# Design review: a minibinder for a PTS EIIA type-4 domain

The target is a PTS EIIA type-4 domain-containing protein from Pseudomonadota, of which the sequence shown may be a single domain.

Target sequence: MFCLRRCWLHYNACLVSKIKLLLFLLRPVKIQMSNAIKYVDDGDGVLTFVDSMASPAGYLMLSIMEKANVDVIGGVNLPMLCKVIEQRNQYPVEDLAKLARDEGRKAVIWRSP

The site is a β-strand running from Val46 to Val50, its adjoining loops, and the surrounding helices, including the stretches Leu26–Val40 and Leu78–Gln90.

The binder has 65 residues and starts from this sequence: MAAILAAFFASLSEDSEEDEELLRRALNSEDGSSFFFIFNISKKGKIFLRFGDKPYVKDLNKIRQ

Predicted structure:
Amino acid sequence: MFCLRRCWLHYNACLVSKIKLLLFLLRPVKIQMSNAIKYVDDGDGVLTFVDSMASPAGYLMLSIMEKANVDVIGGVNLPMLCKVIEQRNQYPVEDLAKLARDEGRKAVIWRSP
Amino acid sequence: MAAILAAFFASLSEDSEEDEELLRRALNSEDGSSFFFIFNISKKGKIFLRFGDKPYVKDLNKIRQ
């Protein structure tokens, strides 16, 4: 009982230490992405895609959203990107994000034996 | 996944050297490496792409005209 509790507490402390190191190592990428958002932004907002919301890229962008006006879509696929590039001039960013999300959902296909 | 995304973005570029490097990075990252993909776009067509360790910056209006 005590041994398992001590191992669990030690494991959590090690995990927190590794997460802090990871965040420190990612600071240059966060700075780069913040600058990239400023470069891309025309005053109409920015739409961002990441591979998965529960990935390093996803967590990084969620952190950036706290201070920047960006919409983020995780779980990217090619139909989303095609839709956005095609329709970018016809909709504000919020509507473009909805169109991309809906297009990506349509592209998810299940086949079974 | 990495290879398919790299091919899509390479199709948007006029720089064959940059495209080749992008494709090679995508192929190398599929061997158990972390895949890191962020794509930013604005209404007027400026893009920023981070694919693995290398940023990629384009203006779609310049490339596709």

Every structure and outcome described here is a computational prediction, and none is a measurement. Each mutant is built on the best design so far, the incumbent, and compared with it. The starting design has no reliable pose on the target, so its residues have no assignable contacts.

## 1. F9G + K43W

Binder Phe9 lies in the first helix and Lys43 in the loop after the first strand. The mutant underperforms in silico and is dropped. Its pose is also uncertain, so contacts offer no explanation, although glycine generally destabilizes helices.

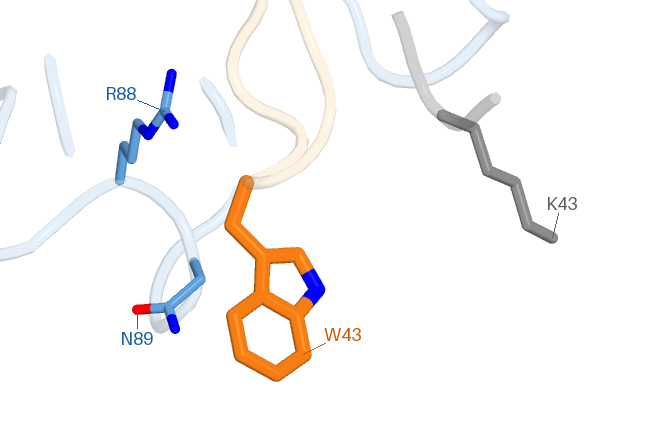
K43W near target Arg88 and Asn89, with the old binder laid onto the new pose, the old side chain gray, the new one orange and target residues blue. The close-ups each come from a single predicted structure, whose polar contacts are dashed; the text counts only contacts that most of the models share.

## 2. L5A + F37Y + L60I

These replacements shorten binder Leu5 in the first helix, add a hydroxyl to Phe37 in the first strand, and move the branch point of loop residue Leu60. The mutant is a poorer predicted binder than the start. No dependable pose emerges to show which change is responsible.

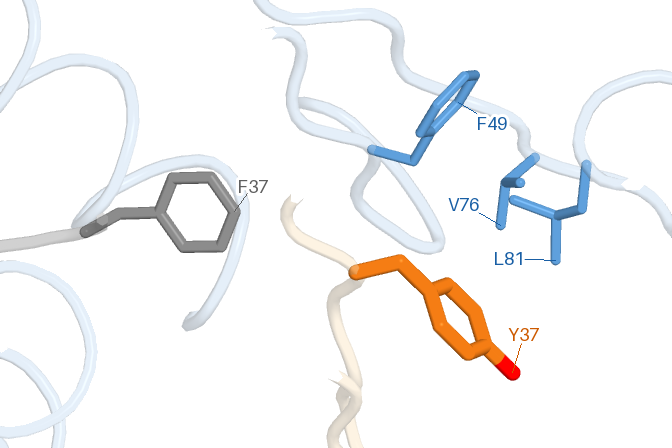
F37Y near target Phe49, Val76 and Leu81, with the old binder laid onto the new pose.

## 3. S42D + R50Q

Binder Ser42, in the first strand, becomes acidic, while Arg50, in the second, loses its positive charge. The pair comes out behind in the prediction, again without a settled pose. A more negative binder might suit a site containing several aspartates poorly, but that is conjecture.

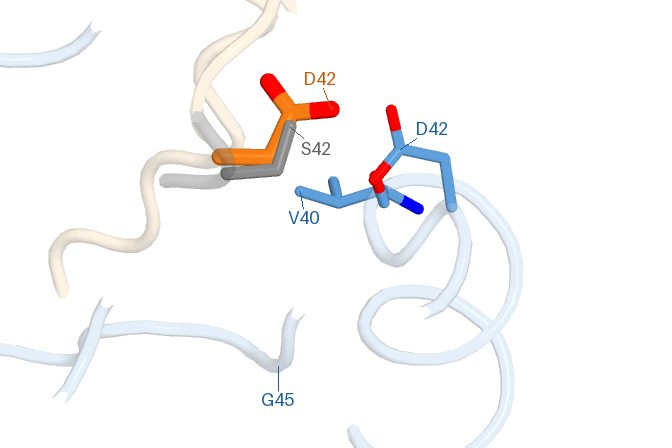
S42D with target Val40, Asp42 and Gly45.

## 4. F36L + I41R + S42V

Binder Phe36, just before the first strand, loses its ring. Within the strand, Ile41 gains a charge and Ser42 becomes nonpolar. The combination is predicted to be damaging, and its placement is too uncertain to reveal why.

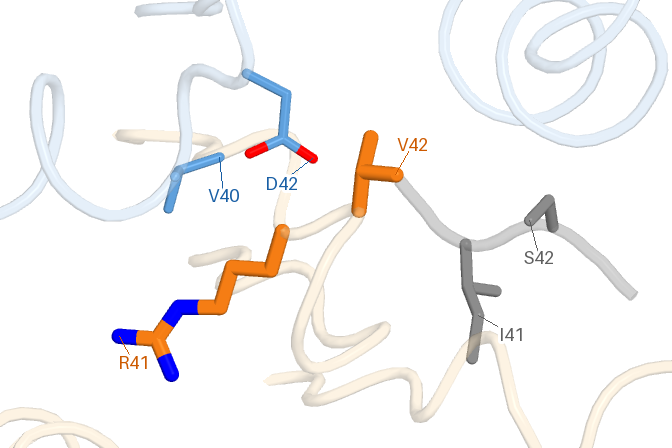
I41R and S42V near target Val40 and Asp42, with the old binder laid onto the new pose.

## 5. I38D + N40L + L60I

In the binder's first strand, nonpolar Ile38 becomes acidic and polar Asn40 becomes nonpolar, while loop residue Leu60 becomes isoleucine. This mutant underperforms in silico and remains without a credible pose. Aspartate is a poor strand former and may contribute, but the replacements cannot be judged separately.

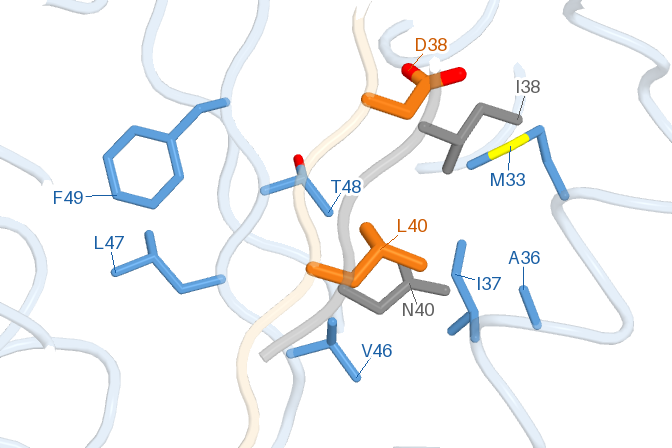
N40L and I38D near target Met33, Ala36, Ile37 and Val46–Phe49, with the old binder laid onto the new pose.

## 6. F37L + S42N

Both replacements are in the binder's first strand and preserve the general character of nonpolar Phe37 and polar Ser42. They are predicted to be tolerated, leaving the mutant about level with the start. Its pose is still unresolved, and neither is kept.

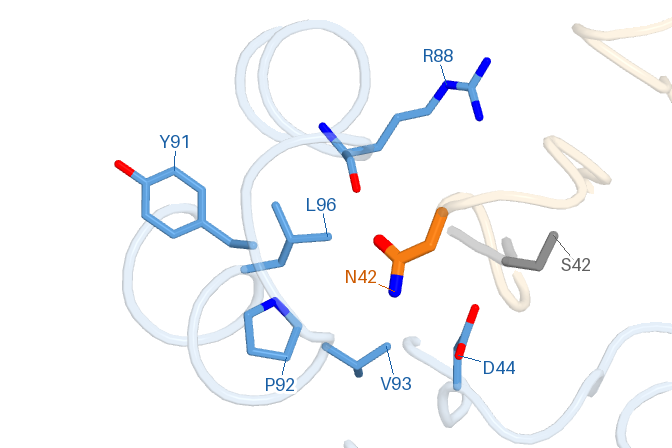
S42N near target Asp44, Arg88 and Tyr91–Val93, with the old binder laid onto the new pose.

## 7. K43L + K44Y + V57L

Binder loop residues Lys43 and Lys44 both lose their charge, and Val57 in the third strand grows to leucine. The result is a poorer predicted binder with no trustworthy pose. Losing positive charge may matter, although no contacts are available to support the idea.

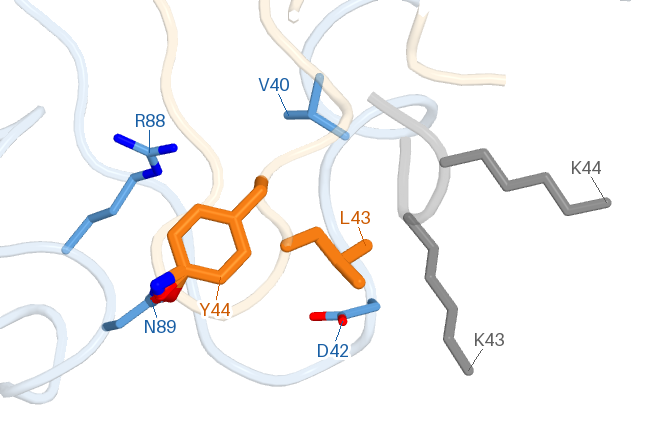
K43L and K44Y near target Val40, Asp42, Arg88 and Asn89, with the old binder laid onto the new pose.

## 8. N40L + K43R

Binder Asn40 becomes nonpolar, and Lys43 exchanges its amine for a guanidinium group. The prediction is essentially unchanged, and the start remains the incumbent. Together, these replacements are not enough to establish a pose.

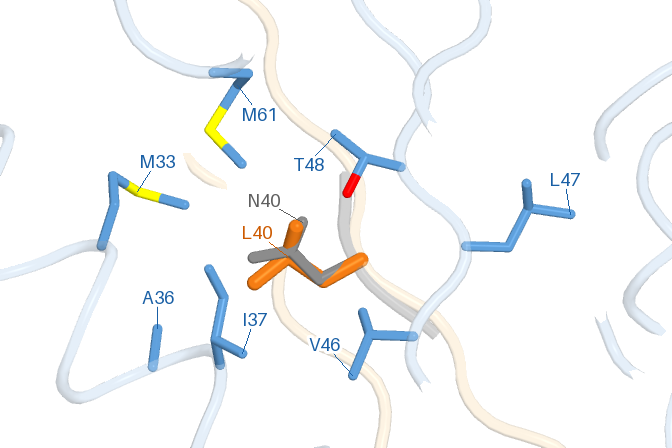
N40L with target Met33, Ala36, Ile37, Val46–Thr48 and Met61.

## 9. L5F + F37I + K43R

Binder Leu5 gains an aromatic ring in the first helix, Phe37 becomes β-branched in the first strand, and loop residue Lys43 becomes arginine. The mutant outperforms the start in silico and becomes the incumbent.

There is now a defined pose. Binder Phe5 rests against target Val76, Asn77 and Leu81, and the backbone of binder Ile37 hydrogen-bonds to that of target Asp51. Binder Arg43 forms a salt bridge with target Asp44, lies against Tyr91 and Val93, and hydrogen-bonds to the backbone of Arg88, Asn89 and Tyr91.

Arginine seems well suited to this spot, since it can pair with an acid while donating hydrogen bonds to carbonyls at a helix end. However, K43R brings no gain in mutant 8, so the improvement probably depends on one or both of its companions here.

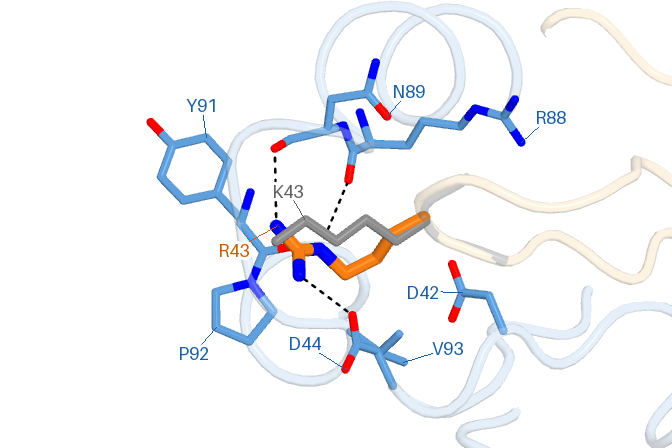
K43R with target Asp42, Asp44, Arg88, Asn89 and Tyr91–Val93.

## 10. F8E + V57T

Binder Phe8, in the first helix, lies against target Leu78, Leu81, Cys82 and Ile85, while binder Val57 touches target Tyr39. The mutant comes out far behind in the prediction and loses the defined pose. Placing a carboxylate on that hydrophobic helix face is the likelier cause, though the added hydroxyl at 57 may contribute.

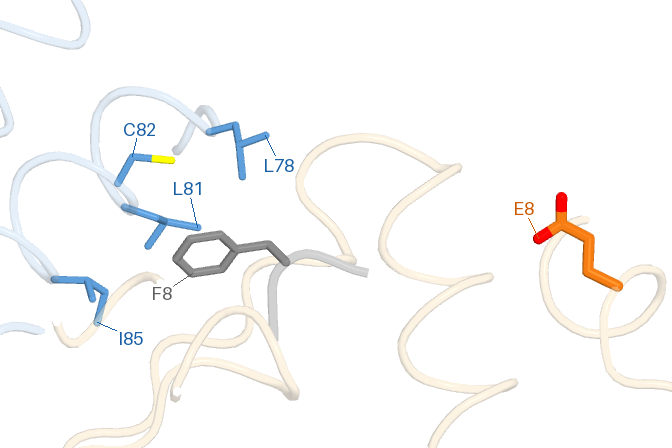
F8E near target Leu78, Leu81, Cys82 and Ile85, with the mutant laid onto the earlier design's pose.

## 11. F5L + R43K

This pair restores the starting residues at binder Phe5, which touches target Val76, Asn77 and Leu81, and Arg43, which links target Asp44 to the backbone around Arg88. It is predicted to be damaging, and the pose becomes uncertain. F37I alone is therefore insufficient. Leucine offers less surface than phenylalanine and lysine fewer hydrogen-bonding options than arginine, and either loss could matter.

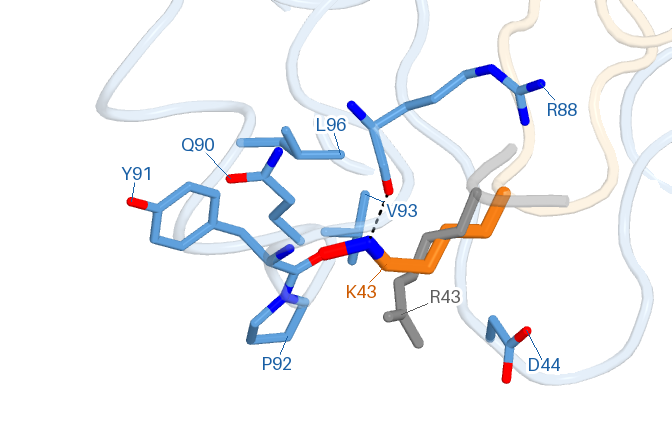
R43K with target Asp44, Arg88, Gln90–Val93 and Leu96.

## 12. I47Q + F48W

In the binder's second strand, Ile47 contacts target Ile85 and Arg88, and Phe48 contacts target Ala36. The mutant is a much poorer predicted binder, with no reliable placement. Glutamine may give up useful nonpolar packing, or tryptophan may be too bulky beside the target helix.

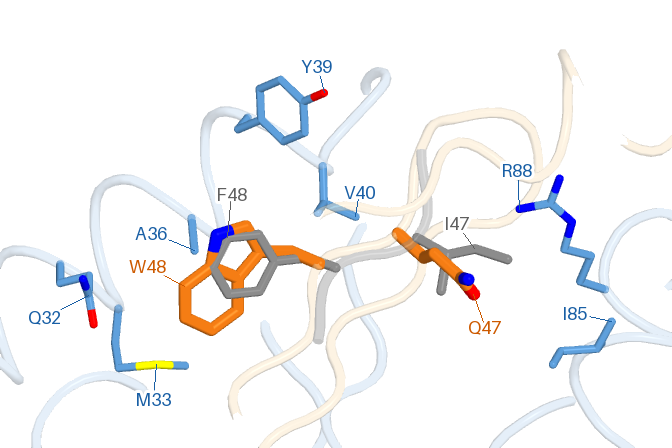
F48W and I47Q with target Gln32, Met33, Ala36, Tyr39, Val40, Ile85 and Arg88.

## 13. F8I + I37L + K46F

Binder Phe8 covers the target patch from Leu78 to Ile85, binder Ile37 pairs with the backbone of target Asp51, and binder Lys46 leans on target Tyr39. This mutant underperforms badly in silico and has no settled pose. Both replacements tried at position 8 accompany large losses, suggesting that hydrophobicity alone may not substitute for the ring, but neither is tested by itself.

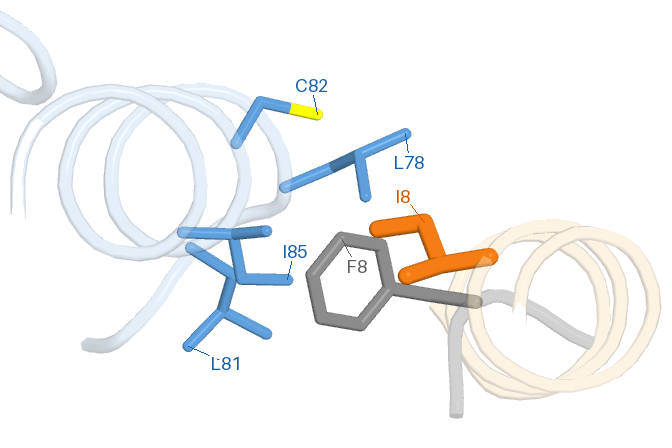
F8I with target Leu78, Leu81, Cys82 and Ile85.

## 14. N40L + F48Y

Binder Asn40 touches target Val40 and hydrogen-bonds to Thr48, while binder Phe48 touches target Ala36. Replacing them is predicted to be advantageous, and the mutant becomes the incumbent.

Binder Leu40 gives up the hydrogen bond and nestles among target Met33, Ala36, Ile37, Val40, Val46 and Thr48. Binder Tyr48 reaches target Met33 and Val40 as well as Ala36. Elsewhere, binder Ile38 gains contact with target Met61, and binder Arg50 with target Val29 and Met33.

Fuller packing in the nonpolar groove between the target's helix and strand probably explains the gain, though the credit is shared. N40L is also present in mutants 5 and 8, which do not improve, so any benefit may require an established pose or Tyr48.

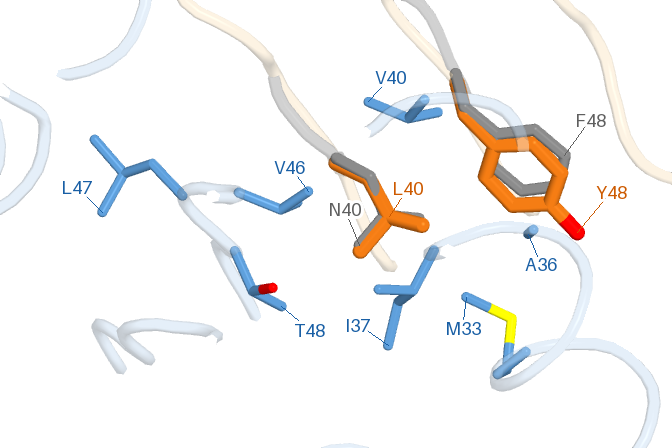
N40L and F48Y with target Met33, Ala36, Ile37, Val40 and Val46–Thr48.

## 15. L27E + F39L

Binder Leu27, in the second helix, has no persistent contact with the target. Binder Phe39 pairs with the backbone of target Phe49 and rests against Phe49 and Leu81. The mutant comes out ahead in the prediction, and both replacements are carried forward.

Glu27 also stays clear of the target, and Leu39 keeps the same partners. Binder Phe5 shifts from target Asn77 and Leu81 toward Phe49, Val50 and Asp51, while binder Phe8 loses touch with target Cys82. The smaller leucine may let the binder's helix settle differently, or glutamate may suit the binder's own surface. The contacts do not settle the question.

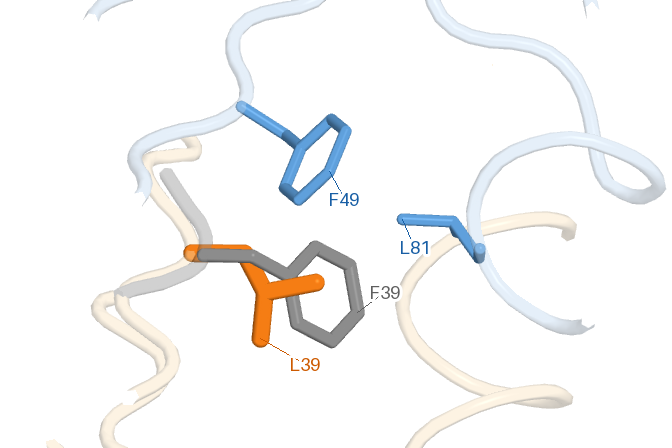
F39L with target Phe49 and Leu81.

## 16. I4L + L39Q

Binder Ile4 touches target Leu78, and binder Leu39 combines strand pairing with packing against target Phe49 and Leu81. The change is predicted to be severely damaging.

Leu4 still meets Leu78. Gln39 retains the backbone hydrogen bond and the Leu81 contact but no longer packs against Phe49, and binder Phe5 moves from target Phe49–Asp51 toward Asn77, Leu78 and Leu81. A polar amide in a spot that accepts phenylalanine or leucine is the likelier cause.

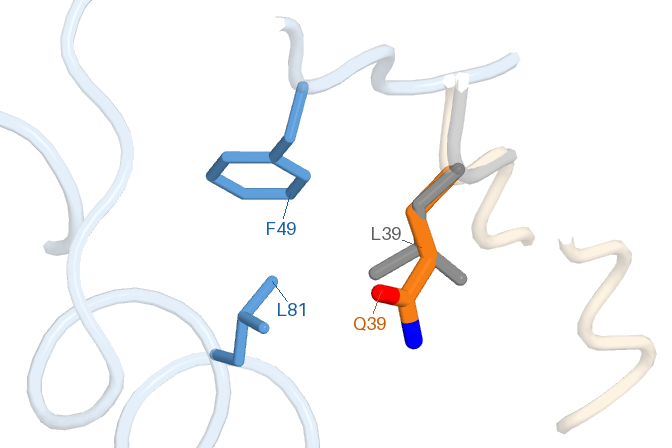
L39Q with target Phe49 and Leu81.

## 17. I41E + K46R

Binder Ile41 pairs with the backbone of target Leu47 and packs against Phe49 and Val84. Binder Lys46 hydrogen-bonds to the backbone of target Tyr39 and touches Tyr39 and Val40. The mutant falls far behind the incumbent in the prediction and is dropped.

The pose shifts. Glu41 loses the strand pairing and both of isoleucine's packing partners, ending up against target Val40 and Asp41, with its charge close to those of Asp41 and Asp44. Arg46 keeps the hydrogen bond but loses the packing on Tyr39, and binder Phe5 again leaves target Phe49–Asp51. Lost hydrophobic burial and charge repulsion at position 41 probably dominate.

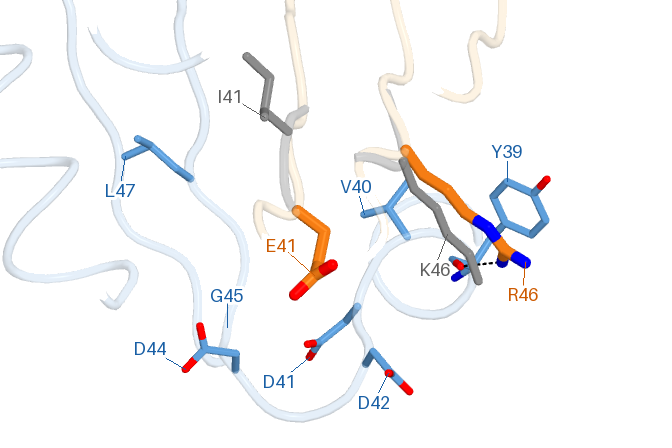
I41E and K46R with target Tyr39–Asp42, Asp44, Gly45 and Leu47.

## What this target wants from a binder

The best design is mutant 15, carrying L5F + L27E + F37I + F39L + N40L + K43R + F48Y. It is a far better predicted binder than the start, and its interface is modelled with confidence.

Final sequence: MAAIFAAFFASLSEDSEEDEELLRRAENSEDGSSFFIILLISRKGKIYLRFGDKPYVKDLNKIRQ

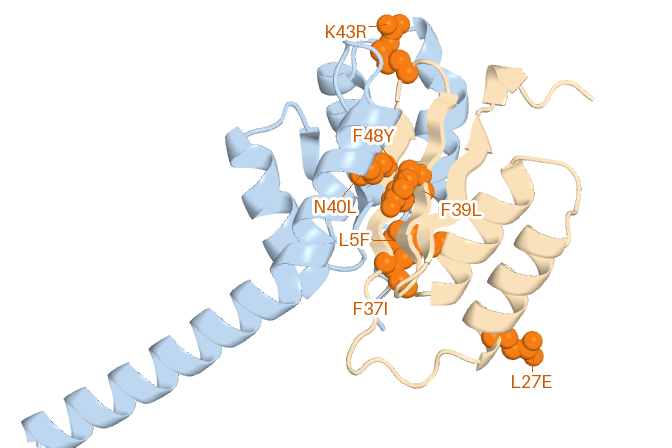
The whole final complex, with the target pale blue, the binder pale orange and side chains that differ from the start as orange spheres.

The predictions favor a binder strand that extends the target's sheet, with binder positions 39 and 41 pairing with the backbones of target Phe49 and Leu47. Nonpolar side chains are preferred on both faces. Binder Leu39 and Ile41 meet target Phe49, Leu81 and Val84, while binder Ile38 and Leu40, joined by Tyr48 from the next strand, cover the groove around target Met33.

The favored design adds aromatic rings on either side. Binder Phe5 lies on target Phe49–Asp51 and Val76, Phe8 on Leu78, Leu81 and Ile85, and Phe36 on Leu26, Val29, Pro56, Ala57 and Leu60. Basic residues line the rim: binder Arg43 bridges target Asp44 and the backbone around Arg88, while binder Lys46 hydrogen-bonds to the backbone of target Tyr39 and Arg50 to target Gln32.

The predictions argue against polar or charged side chains at binder positions 8, 39 and 41, especially an acid near the target's aspartate-rich loop. They also disfavor shrinking Phe5 or Phe8, replacing Arg43, and combining glutamine at 47 with tryptophan at 48. Because every mutant carries several replacements, these preferences for individual positions remain inferences.